# Interface edits in an antibody Fv against a helix-turn-helix protein

The target was a helix-turn-helix domain-containing protein from Actinomycetota.

Target sequence: MDEKVAKTPRPHMLDVDEVAELLRIKKGSAYEVIRKINAEQEARGRVVIRGRVRSDVFDALYFPEVD

Starting Fv, numbered sequentially along each chain: VH: QVQLPESGPRLVKPSETLSLTCSVSGESISNSDDEWTWIRQHPGKGLEWIGNIEYTGTTDYSPSLKTRLTISIDTSKNQFYLRLNSATAADTAVYYCARLRLAEDEDEKYGYIMDVWGQGTTVTVSS VL: DIVMTQSPLSLPVTPGEPASISCRSSQSSLLIERFANADWYLQKPGQSPQLLIYLGSNRFSGVPDRFSGSGSGTYFTLKISRVEAEDVGVYYCMQKFYVPFTFGQGTKVEIK

Predicted complex (target, then binder):
Amino acid sequence: MDEKVAKTPRPHMLDVDEVAELLRIKKGSAYEVIRKINAEQEARGRVVIRGRVRSDVFDALYFPEVD
Amino acid sequence: QVQLPESGPRLVKPSETLSLTCSVSGESISNSDDEWTWIRQHPGKGLEWIGNIEYTGTTDYSPSLKTRLTISIDTSKNQFYLRLNSATAADTAVYYCARLRLAEDEDEKYGYIMDVWGQGTTVTVSS
Amino acid sequence: DIVMTQSPLSLPVTPGEPASISCRSSQSSLLIERFANADWYLQKPGQSPQLLIYLGSNRFSGVPDRFSGSGSGTYFTLKISRVEAEDVGVYYCMQKFYVPFTFGQGTKVEIK
Repeated sequence: MDEKVAKTPRPHMLDVDEVAELLRIKKGSAYEVIRKINAEQEARGRVVIRGRVRSDVFDALYFPEVD
Repeated sequence: QVQLPESGPRLVKPSETLSLTCSVSGESISNSDDEWTWIRQHPGKGLEWIGNIEYTGTTDYSPSLKTRLTISIDTSKNQFYLRLNSATAADTAVYYCARLRLAEDEDEKYGYIMDVWGQGTTVTVSS
Repeated sequence: DIVMTQSPLSLPVTPGEPASISCRSSQSSLLIERFANADWYLQKPGQSPQLLIYLGSNRFSGVPDRFSGSGSGTYFTLKISRVEAEDVGVYYCMQKFYVPFTFGQGTKVEIK
């Protein structure tokens, strides 16, 4: 499918304040989360924006596919 | 060089308020990358976090102390303060202030670190 | 509250030998396992604590390279490759991923 090809909206870029609120953590911890996600993305050859994380990448890590 | 001397009465009577001042020298306390921290160490024991304050006045408090605790800041004096109401002998400790600084490496922020500590001041709560 | 449990609590060492201190977090969740780190402090006798290792493995400025930190999530290790007499004191791990920030009980390193 199909559905994600046809009408998937562009993910927005979460900033540190948004990550802190979504995870209910301090801003300092949110910086740690963003930095680790971006390091993993760069290791996979993806381009990152410092201090930001794509919402779809973040959601995949927070609610990972079980199988 | 940034220094964080603590000051205040060394002896506090039970039920009275424990009040301490941390004087920040060598930099401005008004910095969005910094939070200011109180930590204590009971005799012969380990370290206990008390709370943080940002220059805006926003605080985080240890839940075990929250009902008695006020941390405040005066940016014009470059100082922040600890007030602990209804002191008991269990509040006897060495009190430290510390800087919680947003660490940065190659233009990327890592998170906060407690990189500068005061020398500590001993407060005894006793009749 | 997250409890940080250090092992051992007392560590007598011979100068020139390695030392290792572990620190374990009381909670295990997806966020903690994935993202949590520890900081390490040394309190030398009669002194205030000083930062050694921040955010898991980063050596603070001026800290000798015989100190190294590793681990993430719920288990962390501080290693000293060759202990020197000046390394005596109490070592603390600390987590600040969640409020309240919490320290381990401390590990007293001393020359035997």

All structures and outcomes below were computed predictions, and none was measured in an assay.

## CDR-H2, CDR-L2, CDR-H3 and CDR-L3

With VH D60W + VL L55Y, the complex was predicted to form less readily. In the starting design, VH D60 made a salt bridge with target K26, and VL L55 lay against target E32. The variant could not be placed reliably on the target. Loss of the charge pair and added bulk were both plausible causes, and the starting design remained the running best.

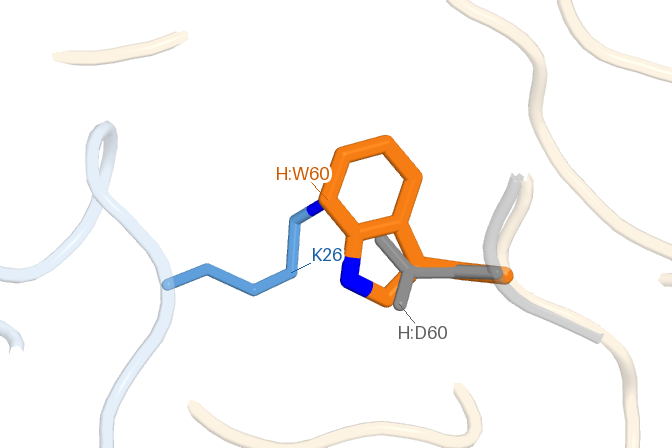
VH D60W near target K26, with the old side chain in gray, the new one in orange and the target in blue. Here and below, any dashes link polar atoms that lie close in one sampled model; the text follows the consensus of the predictions, so the two can differ.

For VH Y112W + VL F97V, the predicted outcome was a large loss of affinity. VH Y112 had rested on target G28, while VL F97 covered target I25, S29 and V33. No dependable binding geometry emerged. Valine may have been too small for that largely nonpolar patch, or tryptophan too large for its place over the helix. Neither edit was kept.

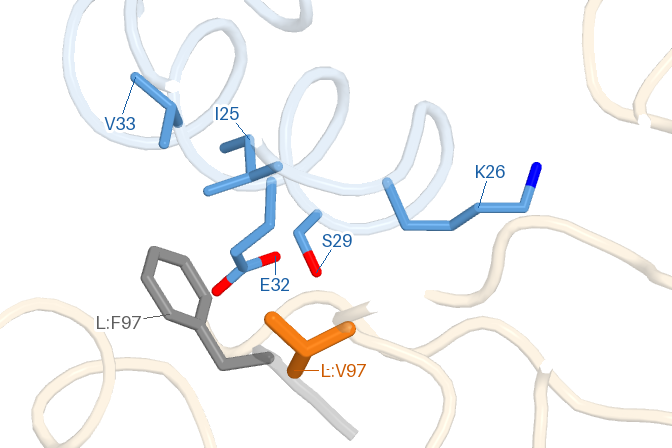
VL F97V with target I25, K26, S29, E32 and V33.

## The light chain at target E32, K36, I25 and K26

The expected effect of VL N37D on affinity was beneficial. The asparagine had only grazed target E32, whereas the aspartate formed a salt bridge with target K36, despite lying near the like charge of E32. Elsewhere, VH E35 paired with target K26, and VH Y112 gained contact with K26 and a hydrogen bond to the target G28 backbone. These gains apparently outweighed a loosening of CDR-H3 at target R35. The variant became the running best.

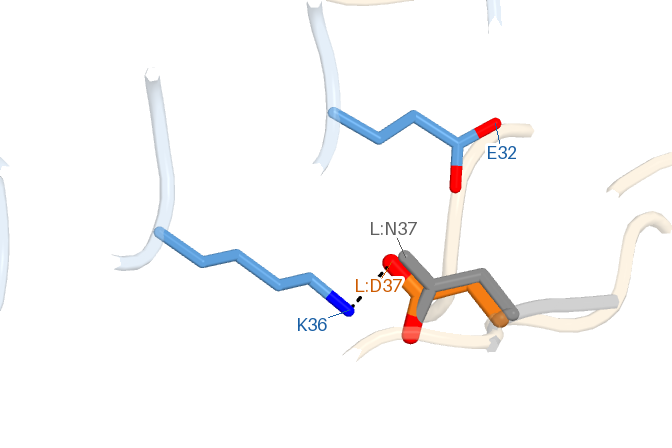
VL N37D with target E32 and K36.

In the model, VL Y98N + VL F101D seemed to hurt binding and was set aside. VL N98 gave up the tyrosine's contact with target I25. VL D101 formed a salt bridge with target K26, where the phenylalanine had packed, but VH E35 and VH D60 lost theirs. The new carboxylate may simply have displaced the lysine's existing partners.

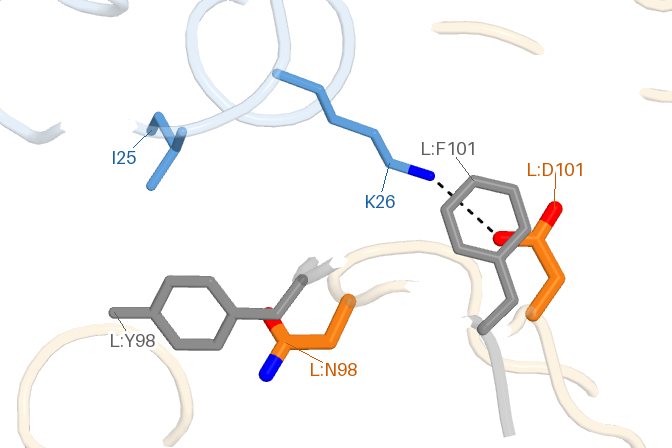
VL Y98N + VL F101D with target I25 and K26.

## CDR-H3 and the surrounding loops

After VH E106D + VH K109Y, the complex was predicted to form more readily, and both edits were carried forward. VH D106 kept a backbone hydrogen bond to target R50 but lacked the glutamate's salt bridge. VH Y109 lay against target Y31, as the lysine had. An aromatic ring may suit Y31 better than a positive side chain close to target arginines, although neither edit was tested alone.

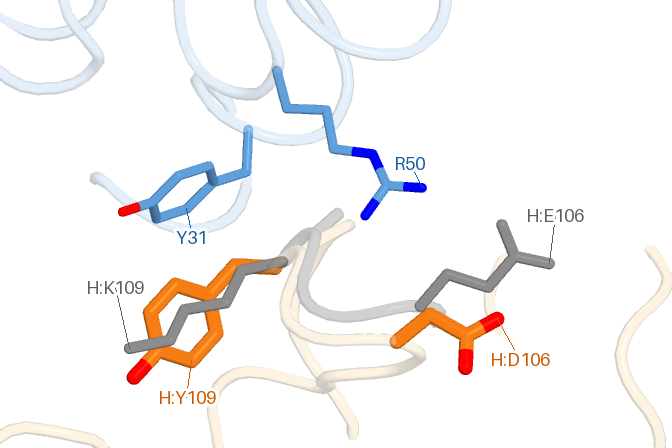
VH E106D + VH K109Y with target Y31 and R50.

The prediction for VH D106T + VH Y109F was a loss of affinity relative to the new running best. VH T106 lost the backbone hydrogen bond to target R50, while VH F109 spread across target Y31, R50 and G51. VH E104 and VH D105 engaged R50 as VH E108 left it, and VH E35 lost its salt bridge to target K26. The rearranged loop was presumably a poorer fit, and the edits were dropped.

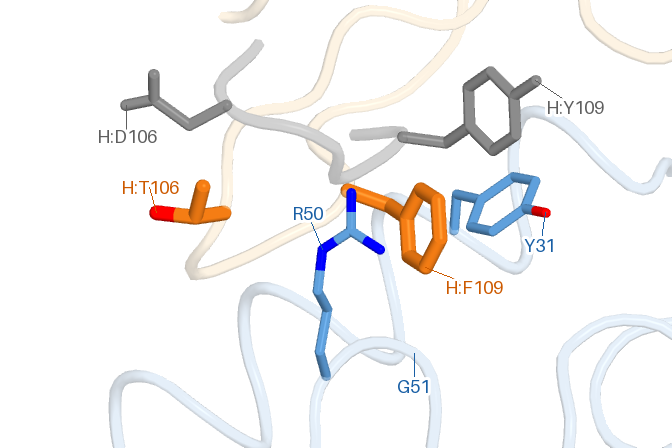
VH D106T + VH Y109F with target Y31, R50 and G51.

The computed effect of VH Y109E + VH Y112S on affinity was detrimental. VH E109 traded packing against target Y31 for a salt bridge with target R35. VH S112 scarcely reached target G28, losing the tyrosine's hydrogen bond there and its contact with target K26. Although VH Y110 moved onto Y31, the new contacts apparently did not make up for the missing rings.

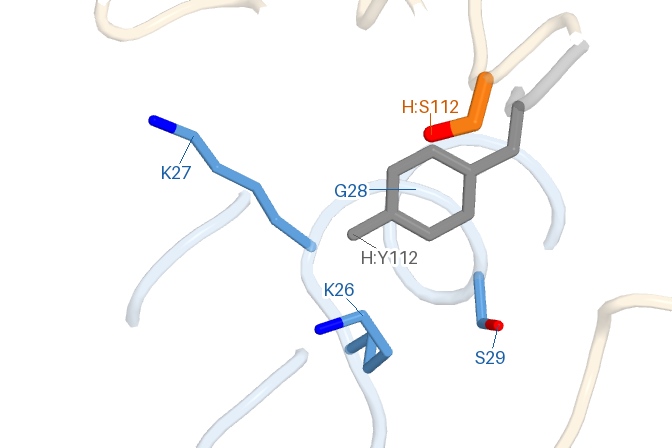
VH Y112S with target K26, K27, G28 and S29.

VH D106P + VL R34E appeared to hurt predicted binding severely. The proline preserved the backbone hydrogen bond to target R50, but VH E108 lost its hold on that arginine. VL R34 had formed a salt bridge with target E40, whereas VL E34 merely brushed target K36, and VL L31 came away from target L23. Charge reversal near E40 was a likely contributor, though proline might also have constrained CDR-H3 unfavorably.

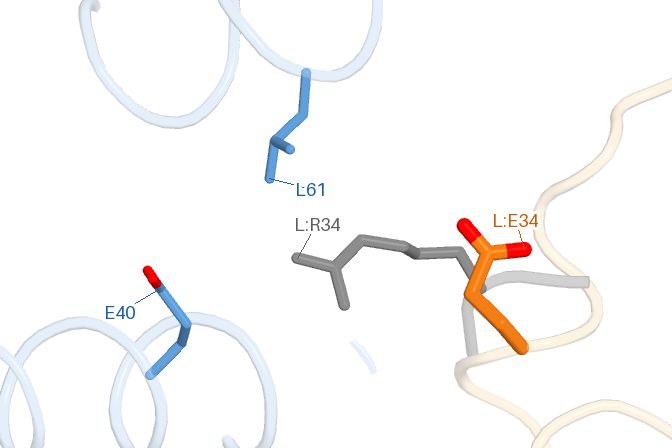
VL R34E with target E40 and L61.

With VH E35Y + VH L102E, the complex was expected to form far less readily. In the running best, VH E35 paired with target K26, and VH L102 lay against target K27 and Y31. The variant had no reliable placement, so its contacts could not be read. Either removing a partner of K26 or putting a charge at a packing position could have been responsible.

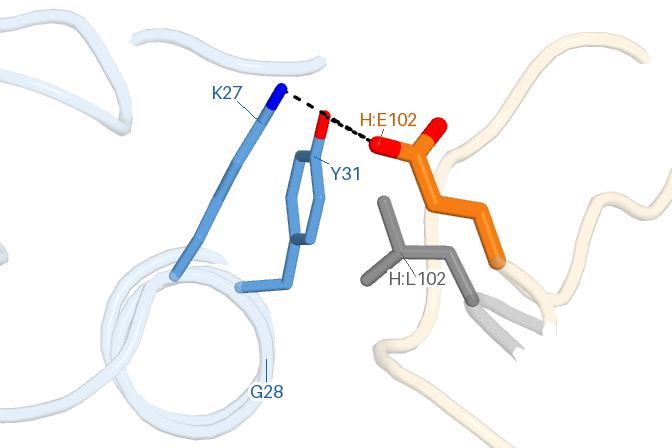
VH L102E with target K27, G28 and Y31.

## CDR-L1 and the partners of target I25 and K26

For VL D37N + VL Y98M, the predicted outcome was a gain of affinity. Restoring VL N37 gave up the salt bridge with target K36, but removed the like charge beside target E32 and left a hydrogen bond to it. VL M98 maintained packing against target I25, while VH D105 and VH E108 gained salt bridges with target R35. Because aspartate had been favored earlier, the reversion may have depended on its new context, or the methionine may have supplied the gain. The variant became the running best.

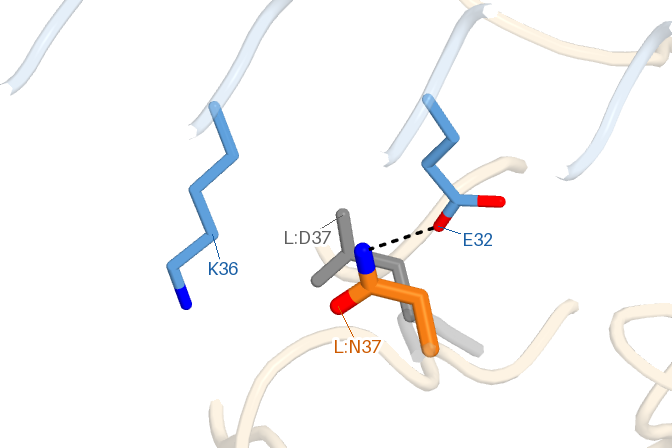
VL D37N with target E32 and K36.

The modelled effect of VH D60N on affinity was strongly detrimental. The asparagine still reached target K26, but through a hydrogen bond in place of a salt bridge. This single edit nearly preserved the side chain's size and shape, so it pointed to the negative charge itself as the important feature.

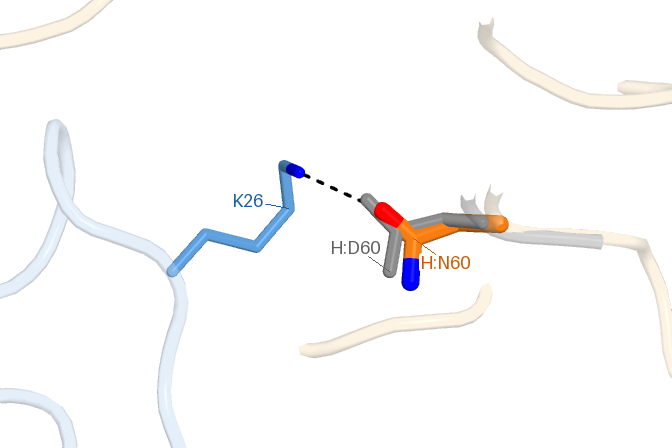
VH D60N with target K26.

In the prediction, VH E35D + VL L30I seemed to weaken binding greatly. VH D35, one methylene shorter than glutamate, no longer held target K26, and neither residue at VL position 30 made a lasting target contact. VH Y112 also left K26, and hydrogen bonds from VL N37 to target E32 and VL K96 to target S29 disappeared. Insufficient reach was the simpler explanation, although an indirect effect of the isoleucine remained possible.

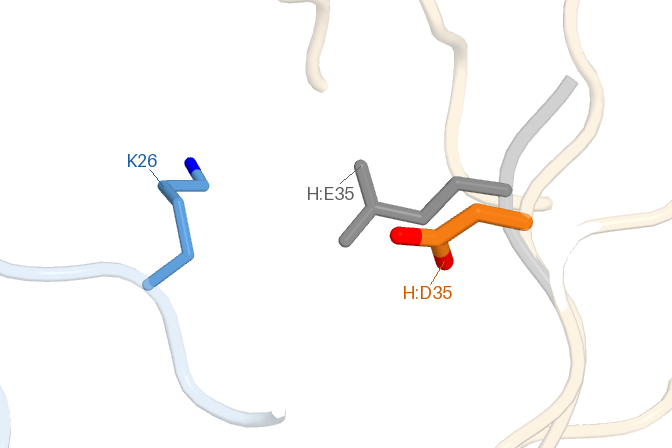
VH E35D with target K26.

When the Fv carried VH D60G + VL L30R, the complex was predicted to form much less readily. Glycine abolished the salt bridge with target K26, while VL R30 found a new contact with target P64. The result agreed with the need for charge inferred from VH D60N, but left the arginine's own effect unresolved.

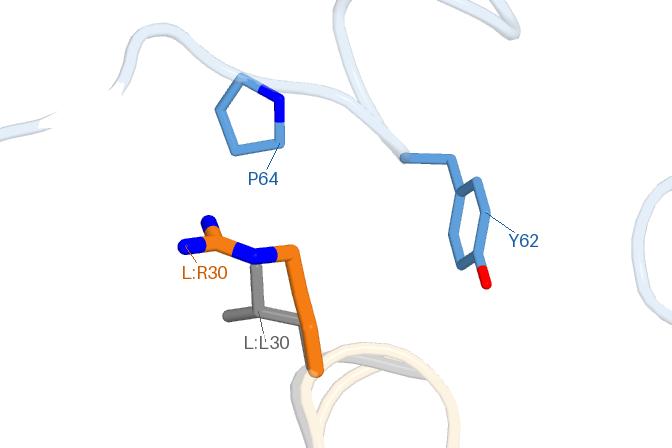
VL L30R with target Y62 and P64.

For VL F35T + VL N37H, the computed outcome was a large loss of affinity. VL F35 had spanned target V33, K36 and I37, whereas the threonine reached only V33. VL H37 retained a hydrogen bond to target E32. VL R34 gained contact with target Y62, but VL K96 lost its hydrogen bond to target S29 and VL M98 left target I25. Reduced nonpolar coverage of the helix was a likely cause, though a contribution from the histidine could not be excluded.

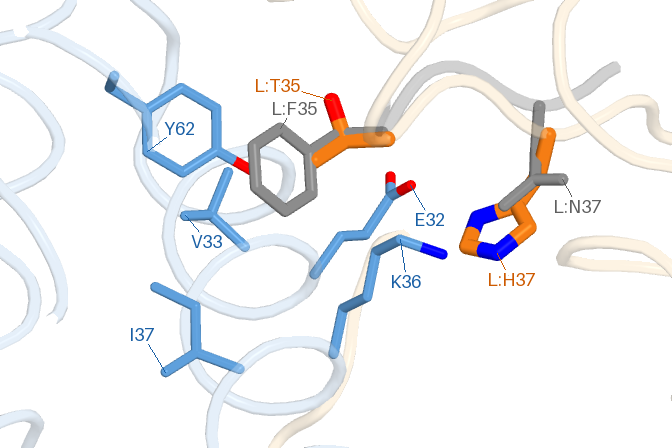
VL F35T + VL N37H with target E32, V33, K36, I37 and Y62.

## CDR-H3 and CDR-L3 along the target helix

The expected effect of VH G111S on affinity was strongly detrimental. The glycine had been in marginal contact with target G28, Y31 and E32, and the serine variant yielded no trustworthy arrangement of the complex. Such light contacts did not explain so large a loss. Glycine may have permitted a loop conformation that residues with side chains adopt less easily.

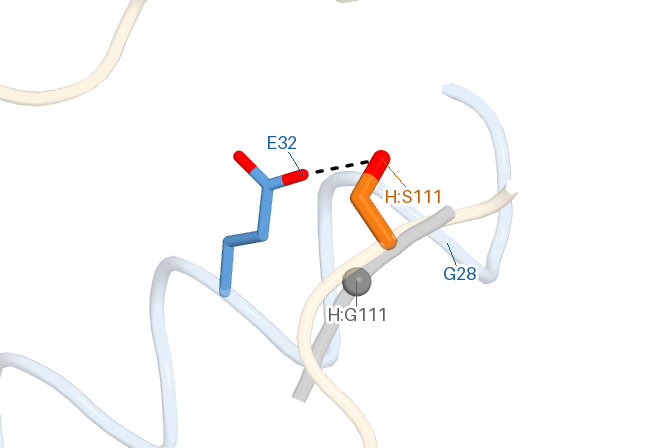
VH G111S with target G28 and E32.

VH G111Y seemed to hurt modelled binding. Unlike the glycine, the tyrosine packed against target E32. VH Y109 gained contact with target R35 and R50, and VH Y110 with target Y31, but VH D106 lost its hydrogen bond to R50 and VH E108 its salt bridge to R35. Since tyrosine cost less than the much smaller serine, a disturbed loop conformation fitted both results better than crowding alone.

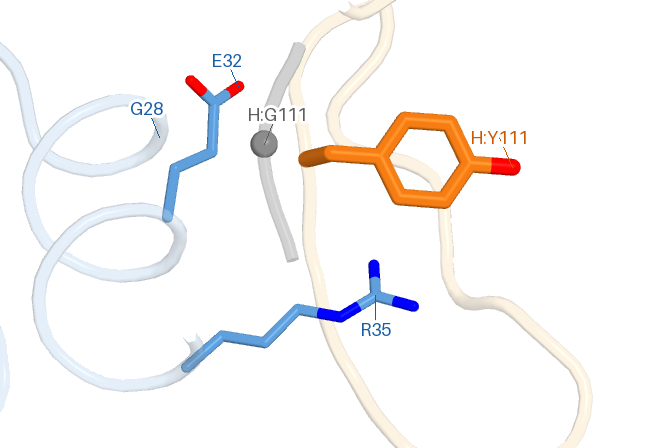
VH G111Y with target G28, E32 and R35.

With VH Y109R + VL F97N, the complex was predicted to form far less readily. VH Y109 had lain against target Y31 and VL F97 against target I25, S29 and V33, but the variant's position on the target was too uncertain to assign contacts. Asparagine was probably a poor match for the nonpolar patch, and arginine may have been repelled by nearby target R35 and R50.

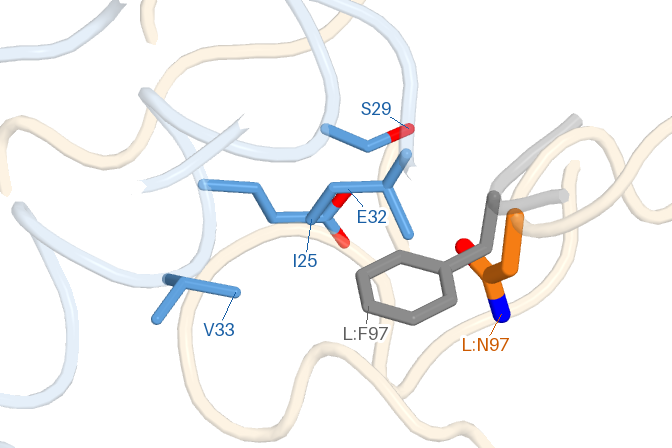
VL F97N, laid onto the earlier design's pose, with target I25, S29, E32 and V33.

The prediction for VH D60A + VL F97W was a large loss of affinity. Alanine removed the carboxylate that had paired with target K26, and tryptophan enlarged the ring that had covered target I25, S29 and V33. No reliable binding mode was found. Given VH D60N, the lost charge could have sufficed, so tolerance of the tryptophan remained unknown.

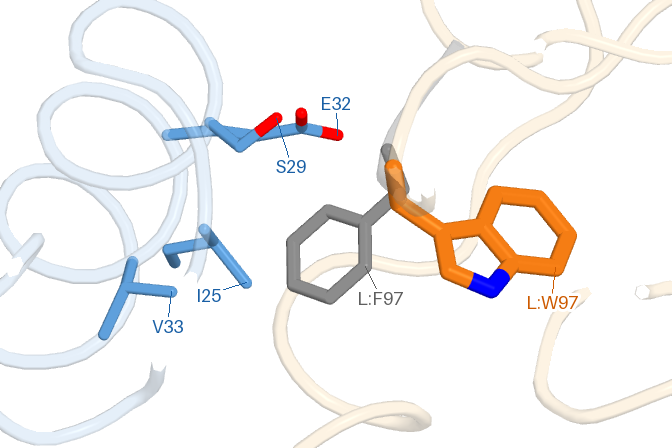
VL F97W, laid onto the earlier design's pose, with target I25, S29, E32 and V33.

## The whole interface

The best design overall was the running best established by VL D37N + VL Y98M. It differed from the start by VH E106D + VH K109Y + VL Y98M, with VL position 37 back at asparagine. It was predicted to bind far better than the starting Fv, and its interface was modelled with confidence.

Final Fv: VH: QVQLPESGPRLVKPSETLSLTCSVSGESISNSDDEWTWIRQHPGKGLEWIGNIEYTGTTDYSPSLKTRLTISIDTSKNQFYLRLNSATAADTAVYYCARLRLAEDDDEYYGYIMDVWGQGTTVTVSS VL: DIVMTQSPLSLPVTPGEPASISCRSSQSSLLIERFANADWYLQKPGQSPQLLIYLGSNRFSGVPDRFSGSGSGTYFTLKISRVEAEDVGVYYCMQKFMVPFTFGQGTKVEIK

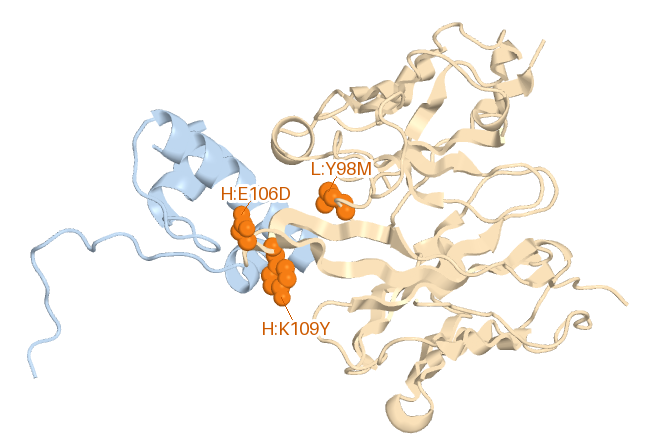
The whole final complex, with the target in pale blue, the binder in pale orange and the side chains that differ from the start as orange spheres.

The predictions favored a binder that held target K26 between two carboxylates, VH D60 and the longer VH E35, with VH Y112, VL V99 and VL F101 packed alongside. Charge at VH position 60 and glycine at VH position 111 had the most direct support, because single edits tested both.

Most other preferences were inferred from paired edits. In the light chain, the predictions favored phenylalanines at VL positions 35 and 97 and methionine at VL position 98, together covering target I25, V33 and I37, with positive VL R34 opposite target E40. Asparagine and aspartate each appeared in an improved variant at VL position 37. In CDR-H3, they favored VH L102 and VH Y109 against target Y31, and acidic VH D105, D106 and E108 facing target R35 and R50.

The changes to avoid, on these predictions, were neutralizing or shortening the acidic partners of target K26, replacing interface rings with small or charged side chains, reversing the charge at VL position 34 and adding a side chain at VH position 111. A new salt bridge did not rescue variants that gave up established packing to make it.